Q: The target is a DUF3263 domain-containing protein from Gordonia, possibly just one domain of it: MAERVDWSRERGAMLAFAMHWAPYGGGDPEDIWITFGISARTYFLRLQALLNQALPAGVDDDTWRRLQQLCADRLTTDPEVA

The starting binder is an antibody Fv: VH: QVQLQESGPGLVKPSETLSLTCTVSGGSISSGSSGWGWIRQPPGKGLEWIGSIDSEGSARYNPSLKSRVTISVDTSKNQFSLKMNSMTAADTAVYYCARHGVDLLPSSRPFSGFFLAYWGQGTLVTVSS VL: QSALTQPPSVSGAPGQRVAISCTGSSANIGAGARVHWYQQLPRTAPKLLIYGNSNRPSGVPDRFSGSQSGTSASLVITGLQPEDEADYFCQSYDRSLRKPVFGTGTKVTVL

Modelled complex:
Amino acid sequence: MAERVDWSRERGAMLAFAMHWAPYGGGDPEDIWITFGISARTYFLRLQALLNQALPAGVDDDTWRRLQQLCADRLTTDPEVA
Amino acid sequence: QVQLQESGPGLVKPSETLSLTCTVSGGSISSGSSGWGWIRQPPGKGLEWIGSIDSEGSARYNPSLKSRVTISVDTSKNQFSLKMNSMTAADTAVYYCARHGVDLLPSSRPFSGFFLAYWGQGTLVTVSS
Amino acid sequence: QSALTQPPSVSGAPGQRVAISCTGSSANIGAGARVHWYQQLPRTAPKLLIYGNSNRPSGVPDRFSGSQSGTSASLVITGLQPEDEADYFCQSYDRSLRKPVFGTGTKVTVL
């Protein structure tokens, strides 16, 4: 129960951060570190795993797909993430 | 619930290397998106962040300690570890491991900063000749 | 020269109200970094008490409250009880030092 609650909080925080920074490239490594205390690579790997799950309520399909593409792009082409 | 336990020697000679391990139970390092940290507290004094590591092995360190600290993770054992070189009497402290937590915020601004949600019970490390 | 300064001690009788300040700067609290608080009972590890300035985790009584204004934060304990006798530390992030920072600590004594 406690680990499940912590995962839900982390999931909500990751989605909120991702949606906020999506128009600006998805978030820079220092903002990710300050917020989550993890590397940008770890953040985008975990975000990718989250985005492979079912679309949450309140997020349209186009937004979800754009986040998936942004995350994949950061993991493959950004030297600070890859 | 996630539990953390520090293990390692309680006595270290000056100039030698401290090696501590944190064993995580009730949760998995590899399945979470959280960071894992080391904090120390000299007897009767305040808290100092030493460094943190994520599940992929990327670490960040307190700049004042960075030259002599290495943090590592072994996800197969569900453990993360601290090595600190060149120990002196000033390094005598209780050493804690901890799991990060994140603050949930509205999507309109960046999240402020991580906190330390779960702490181990701590292990006293004395540096003495 | 601590990034976050707290009074060394505060005291109150059972049932009274005590407040603990956490004074920061434009590099930390004043830059928008939120403040977290930890309670450390004698001979035990710190425990998260308040996060994100004012949020209580499950199991923390509502007599503990936190707030932030400007470059400072405050922890208030109302209805002070003997078990509240502990050390209290604030924590934030400092953009200049590029690390999380802890306050100097406050010992609460219940008279």

How does it sit on the target?

A: The heavy chain (HC) makes most of the contacts, with help from the light chain (LC); each is numbered sequentially. CDR-H1 meets target E10 and R46, CDR-H2 lies along target I38 to R46, and CDR-H3 reaches from target D6 to G37. Both chains gather around target E30 and W33. All structures and effects here are expectations from structure prediction, and real binding may differ.

Q: HC F115 in CDR-H3 has no lasting contact with the target. What does F115V do?

A: It is predicted to impair binding greatly. Valine makes no lasting contact either, but the binder shifts and HC S30 loses its hydrogen bond to target R46. The ring may support the loop's shape from within.

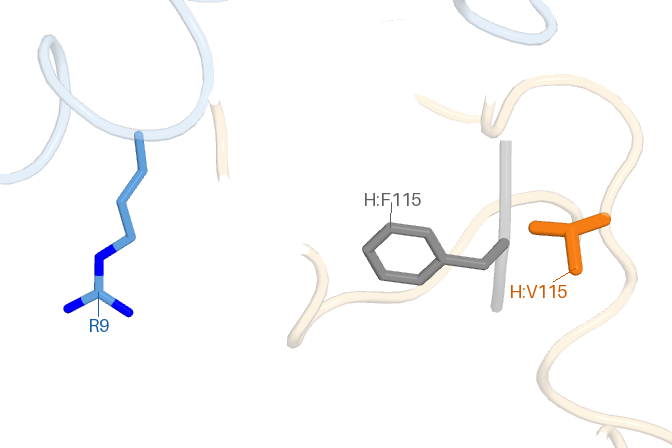
HC F115V near target R9, with the old side chain gray, the new one orange and the target's residues blue. Dashes in these pictures mark polar contacts in a single prediction; the text goes by what most predictions agree on, which may be fewer bonds.

Q: HC V102 rests against target E10 and F36. How does V102A fare?

A: The modelled interaction gets weaker. Alanine still touches target F36 but loses E10, so it is probably too small for the space.

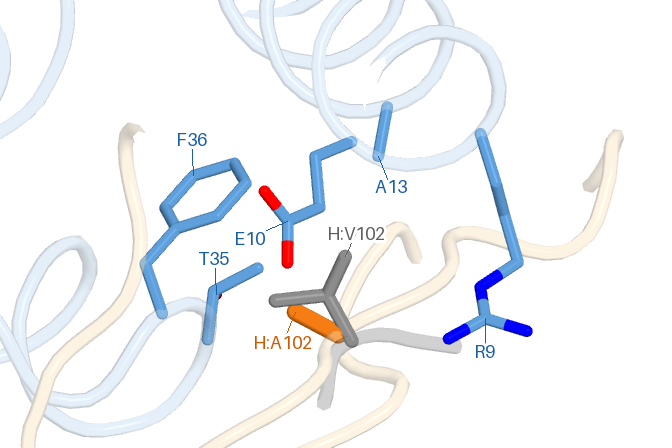
HC V102A with target E10, A13 and F36.

Q: What about HC F111L, where the phenylalanine lies against target T35?

A: This replacement is predicted to impair binding severely, and the binder has no reliable placement. Leucine is also hydrophobic, so the ring's size or flatness may matter.

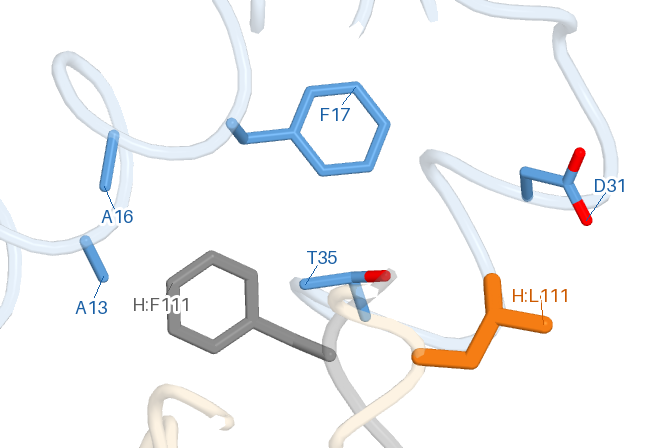
HC F111L with target A16, F17 and T35.

Q: HC S33 hydrogen-bonds to target E10 and touches R46, while HC G113 grazes target I34 and T35. What happens with S33L and G113R?

A: The modelled interaction gets far weaker, with no dependable pose. Arginine may crowd a place suited to glycine, but either replacement could be responsible.

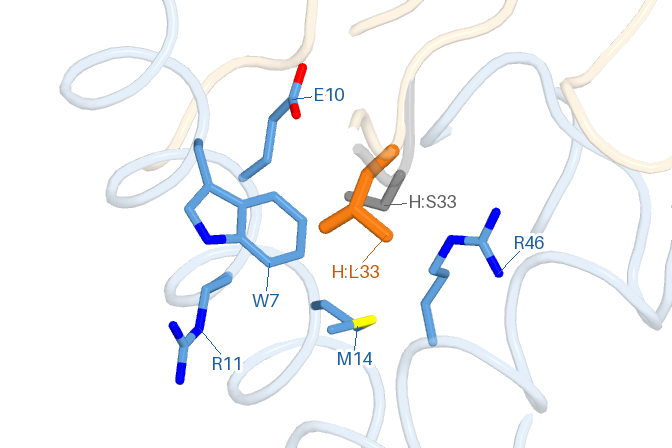
HC S33L with target E10, R11, M14 and R46.

Q: Back at HC F111, next to target T35, what does F111K do?

A: It is predicted to impair binding. Lysine finds no lasting contact, which again suggests a use for the ring. The contacts don't explain why it costs less than leucine.

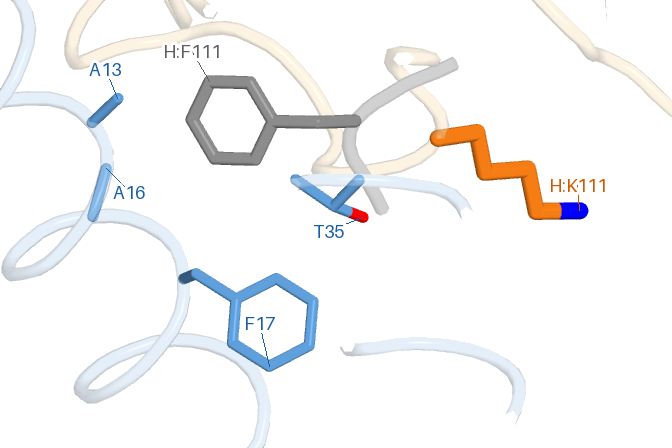
HC F111K with target A16, F17 and T35.

Q: HC H100 touches target G37 and hydrogen-bonds to its backbone. How about H100R?

A: Predicted binding is about the same, so the start remains the best design so far. Arginine keeps touching target G37 and bonds to the backbone of W33 and I34 instead. As the pose shifts, LC R95 gains salt bridges to target E30 and D31, while CDR-H1 loses contacts with target R46. The gains and losses may cancel.

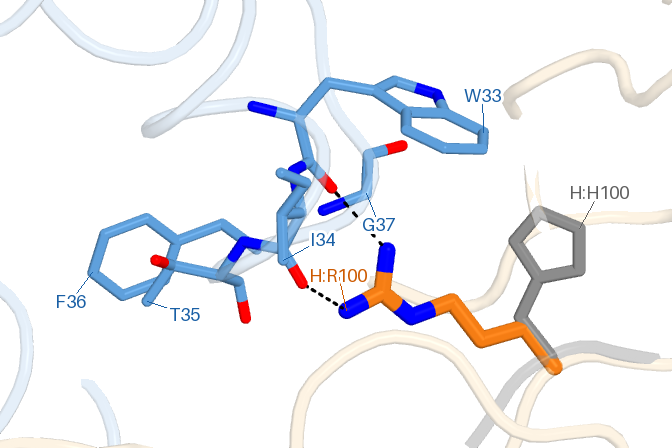
HC H100R with target W33, I34 and G37, the old binder laid onto the new pose.

Q: HC S108 only brushes target H20. What comes of S108D?

A: The modelled interaction gets much stronger, making this the best design so far. The aspartate has no lasting target contact, so direct contacts don't explain it. Elsewhere, HC D103 gains a salt bridge to target R9 and HC H100 meets target W33, while contacts with target D6 are lost. CDR-H3 may settle differently.

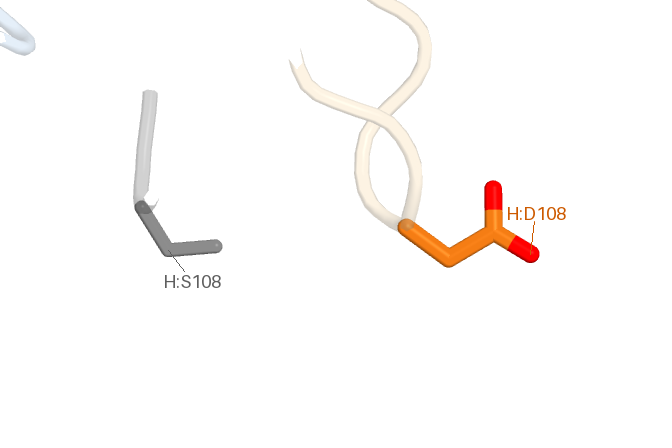
HC S108D, the old binder laid onto the new pose, with no target residue close enough to draw.

Q: With HC D108 kept, HC G35 shares a backbone hydrogen bond with target F36, and HC D54 bonds to target S39 and T42. What do G35N and D54Y do?

A: Together they are predicted to impair binding greatly, leaving the pose uncertain. Asparagine may obstruct the close backbone approach, and bulky tyrosine is unlikely to reproduce aspartate's hydrogen bonds. Their effects can't be separated.

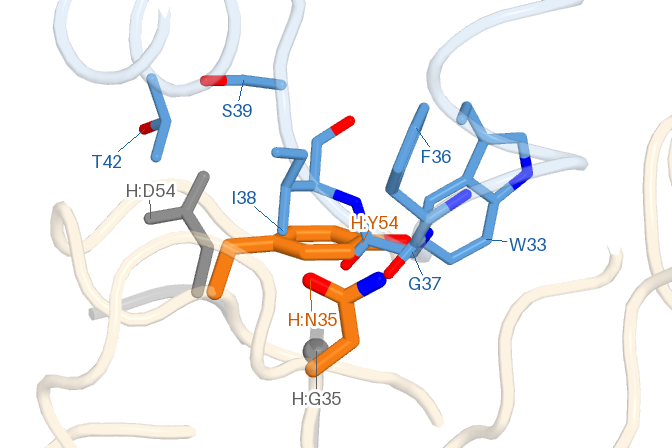
HC G35N and D54Y, laid onto the earlier pose, with target F36, S39 and T42.

Q: The backbone of HC G32 bonds to target R46, and HC V102 now touches target E10, T35 and F36. What about G32H with V102S?

A: The modelled interaction gets far weaker. Histidine keeps the backbone bond and reaches target E3, but serine retains only target F36, and HC F111 loses target A16, F17 and T35. A small polar residue may fill valine's place poorly, though histidine could contribute too.

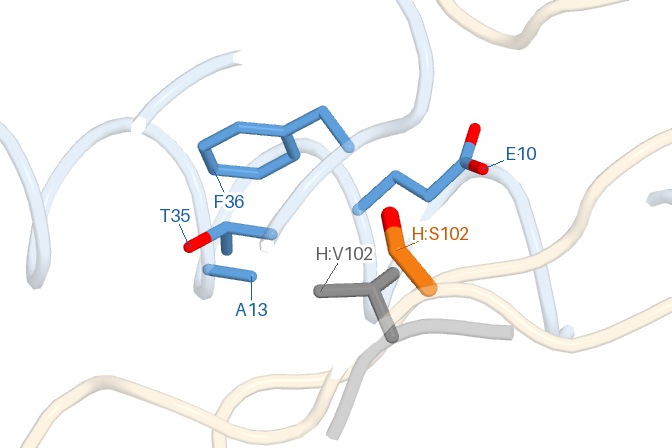
HC V102S with target E10, T35 and F36.

Q: And HC G32K alone, at that same backbone contact with target R46?

A: It is predicted to impair binding, even though the backbone bond survives and lysine adds a salt bridge to target E3. The contacts don't account for the loss; perhaps the loop accommodates a small residue more easily.

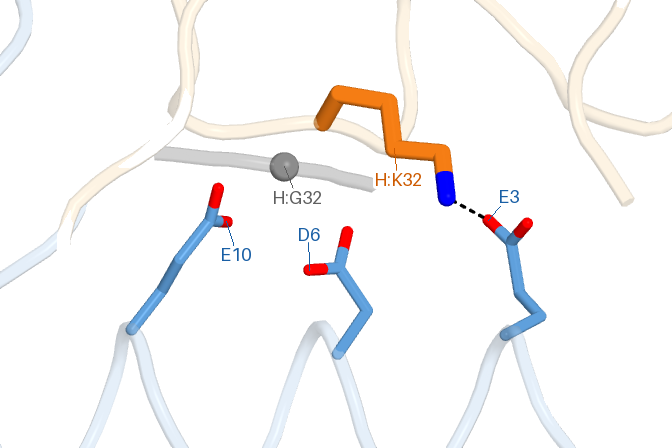
HC G32K with target E3, D6 and E10.

Q: HC S33 now touches target E10 and makes a backbone hydrogen bond with it, while LC K99 has no lasting target contact. How do HC S33I and LC K99L fare?

A: The pair is predicted to improve binding, and both join HC D108 in the best design so far. Isoleucine keeps the contacts with target E10 and adds R11, M14 and F36, while the leucine has no lasting target contact. Filling that partly hydrophobic patch is a plausible reason, although neither replacement is seen alone.

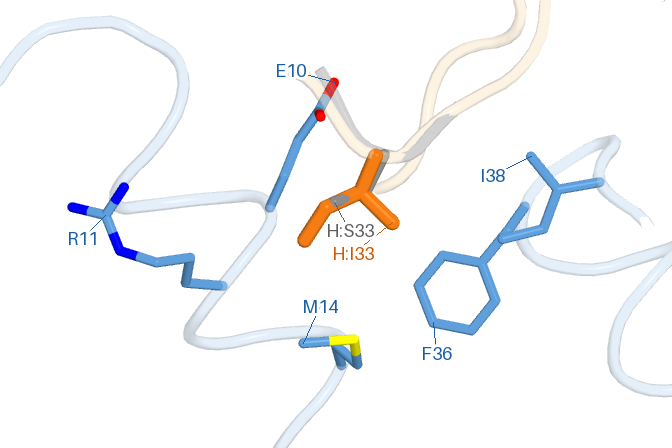
HC S33I with target E10, R11, M14 and F36.

Q: HC S58 in CDR-H2 just skims target S39. What does S58N change?

A: The modelled interaction holds about level, and the replacement is not kept. Asparagine hydrogen-bonds to target S39 and T42, but those bonds may merely replace ones made with water.

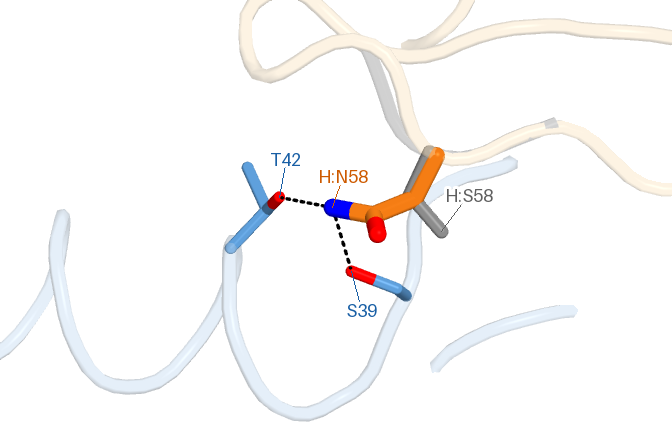
HC S58N with target S39 and T42.

Q: HC F114 and LC Y93 both lie against target W33 and I34, and the tyrosine hydrogen-bonds to target E30 and W33. What follows from HC F114I with LC Y93R?

A: The modelled interaction gets much weaker. Isoleucine touches only target G37, losing the backbone bond to I34, and arginine touches only target I34. Removing both rings probably uncovers this hydrophobic surface, though each one's share is unknown.

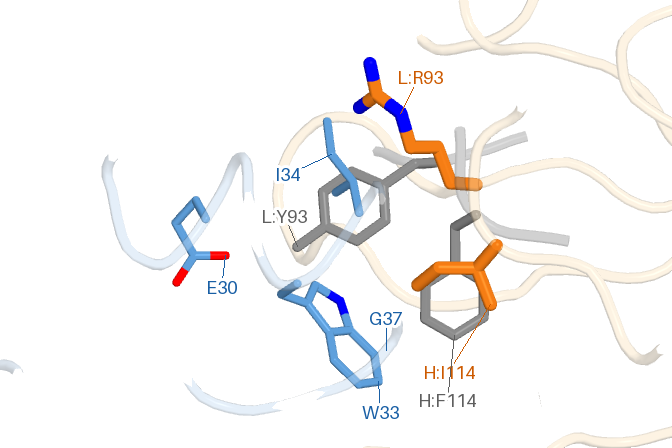
HC F114I and LC Y93R with target E30, W33, I34 and G37.

Q: What about HC G35F with V102L, where the glycine bonds to the backbone of target F36 and the valine touches target E10 and F36?

A: This design is predicted to impair binding sharply, and no trustworthy pose emerges. Both replacements add bulk beside target F36, so crowding is a likely cause.

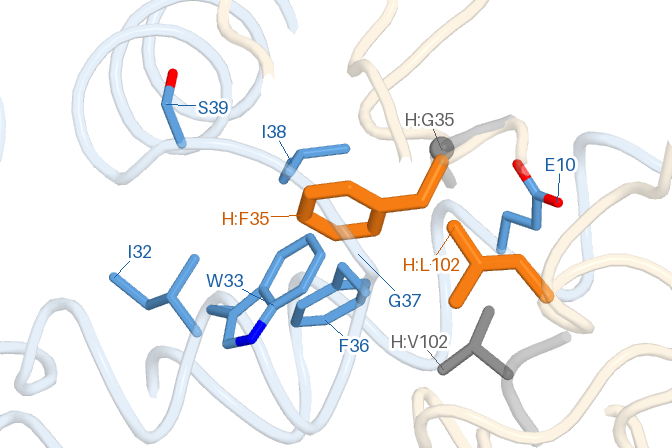
HC G35F and V102L, laid onto the earlier pose, with target E10, F36 and G37.

Q: HC I33 sits against target E10, R11, M14 and F36, and HC D108 scarcely reaches target H20. What do I33V and D108T do?

A: Predicted binding stays much the same, and neither is carried forward. Valine loses only target R11, and threonine has no lasting contact. A smaller branched side chain seems adequate at HC 33, and the earlier gain at HC 108 may not require a negative charge.

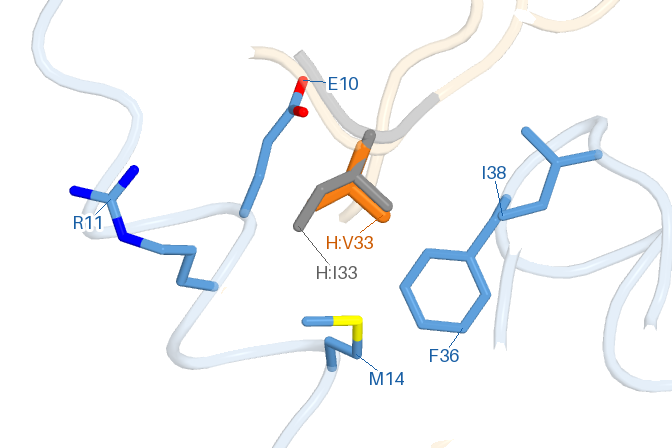
HC I33V with target E10, R11, M14 and F36.

Q: HC S31 lightly touches target W7, and HC G35 has its backbone bond to target F36. How does S31F with G35L turn out?

A: The modelled interaction gets far weaker, and the binder cannot be placed with confidence. Every design replacing HC G35 so far shares this result, suggesting there is no room for a side chain, though each carries a second replacement.

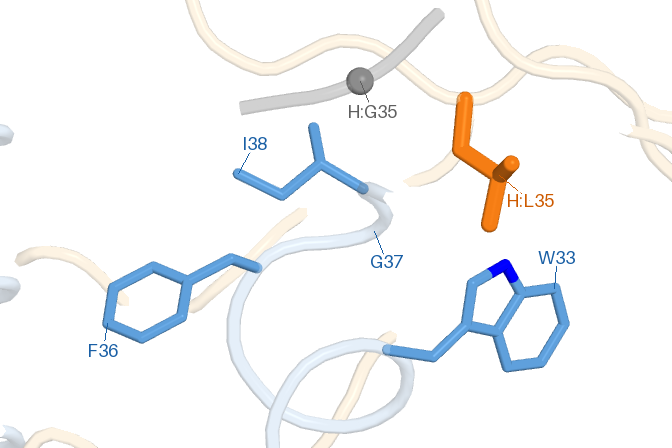
HC G35L with target W33, F36, G37 and I38.

Q: HC G32 now only grazes target W7, E10 and R46, while HC H100 rests on target F36 and G37. What about G32S with H100Q?

A: The modelled interaction is essentially unchanged, so the best design so far stands. Serine makes a backbone bond with target R46, and glutamine bonds to the backbone of target I34, T35 and G37. HC I33 and S34 lose hydrogen bonds to target E10, which may offset those gains.

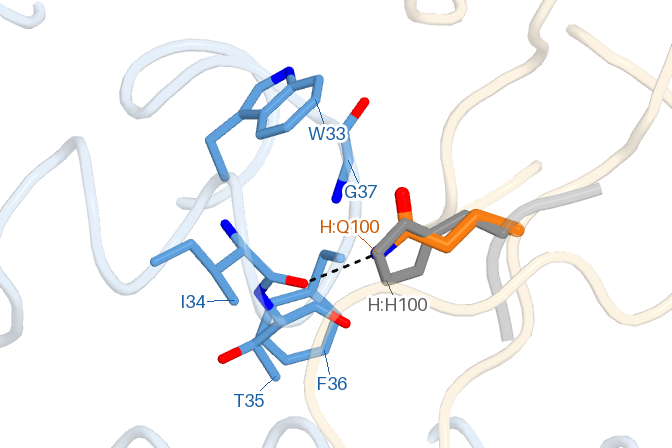
HC H100Q with target I34, T35, F36 and G37.

Q: Which design is best overall?

A: The one carrying HC S33I, HC S108D and LC K99L, which is predicted to bind far better than the start and has a confidently modelled interface: VH: QVQLQESGPGLVKPSETLSLTCTVSGGSISSGISGWGWIRQPPGKGLEWIGSIDSEGSARYNPSLKSRVTISVDTSKNQFSLKMNSMTAADTAVYYCARHGVDLLPSDRPFSGFFLAYWGQGTLVTVSS VL: QSALTQPPSVSGAPGQRVAISCTGSSANIGAGARVHWYQQLPRTAPKLLIYGNSNRPSGVPDRFSGSQSGTSASLVITGLQPEDEADYFCQSYDRSLRLPVFGTGTKVTVL

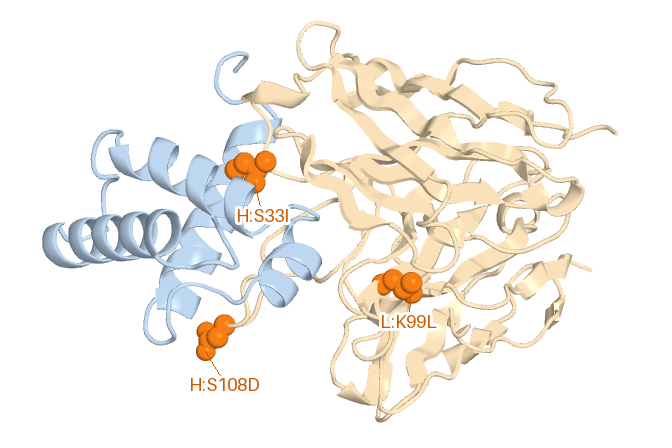
The final complex, with the target pale blue, the binder pale orange and the side chains that differ from the start as orange spheres.

Q: What does this target want from a binder?

A: The predictions favor aromatic cover for target W33 and I34 from HC F114 and LC Y93, and a ring at HC 111, which ends up against target F17, H20, W21 and T35. Around target F36 they favor a close fit: glycine at HC 35 for the backbone bond, valine at HC 102, and isoleucine or valine at HC 33, reaching target M14.

The favored design surrounds this core with polar partners: HC D54 for target S39 and T42, HC E56 for target R46, HC R99 for target E10, and HC R60, LC R95 and LC R98 for the target's acidic E30 and D31. Positions with little target contact count too, with phenylalanine preferred at HC 115 and aspartate, or perhaps threonine, at HC 108.

Extra hydrogen bonds or salt bridges do not by themselves ensure better predicted binding. The predictions argue against removing those aromatic rings, shrinking HC V102, putting a large residue at HC 32, or adding a side chain at HC 35.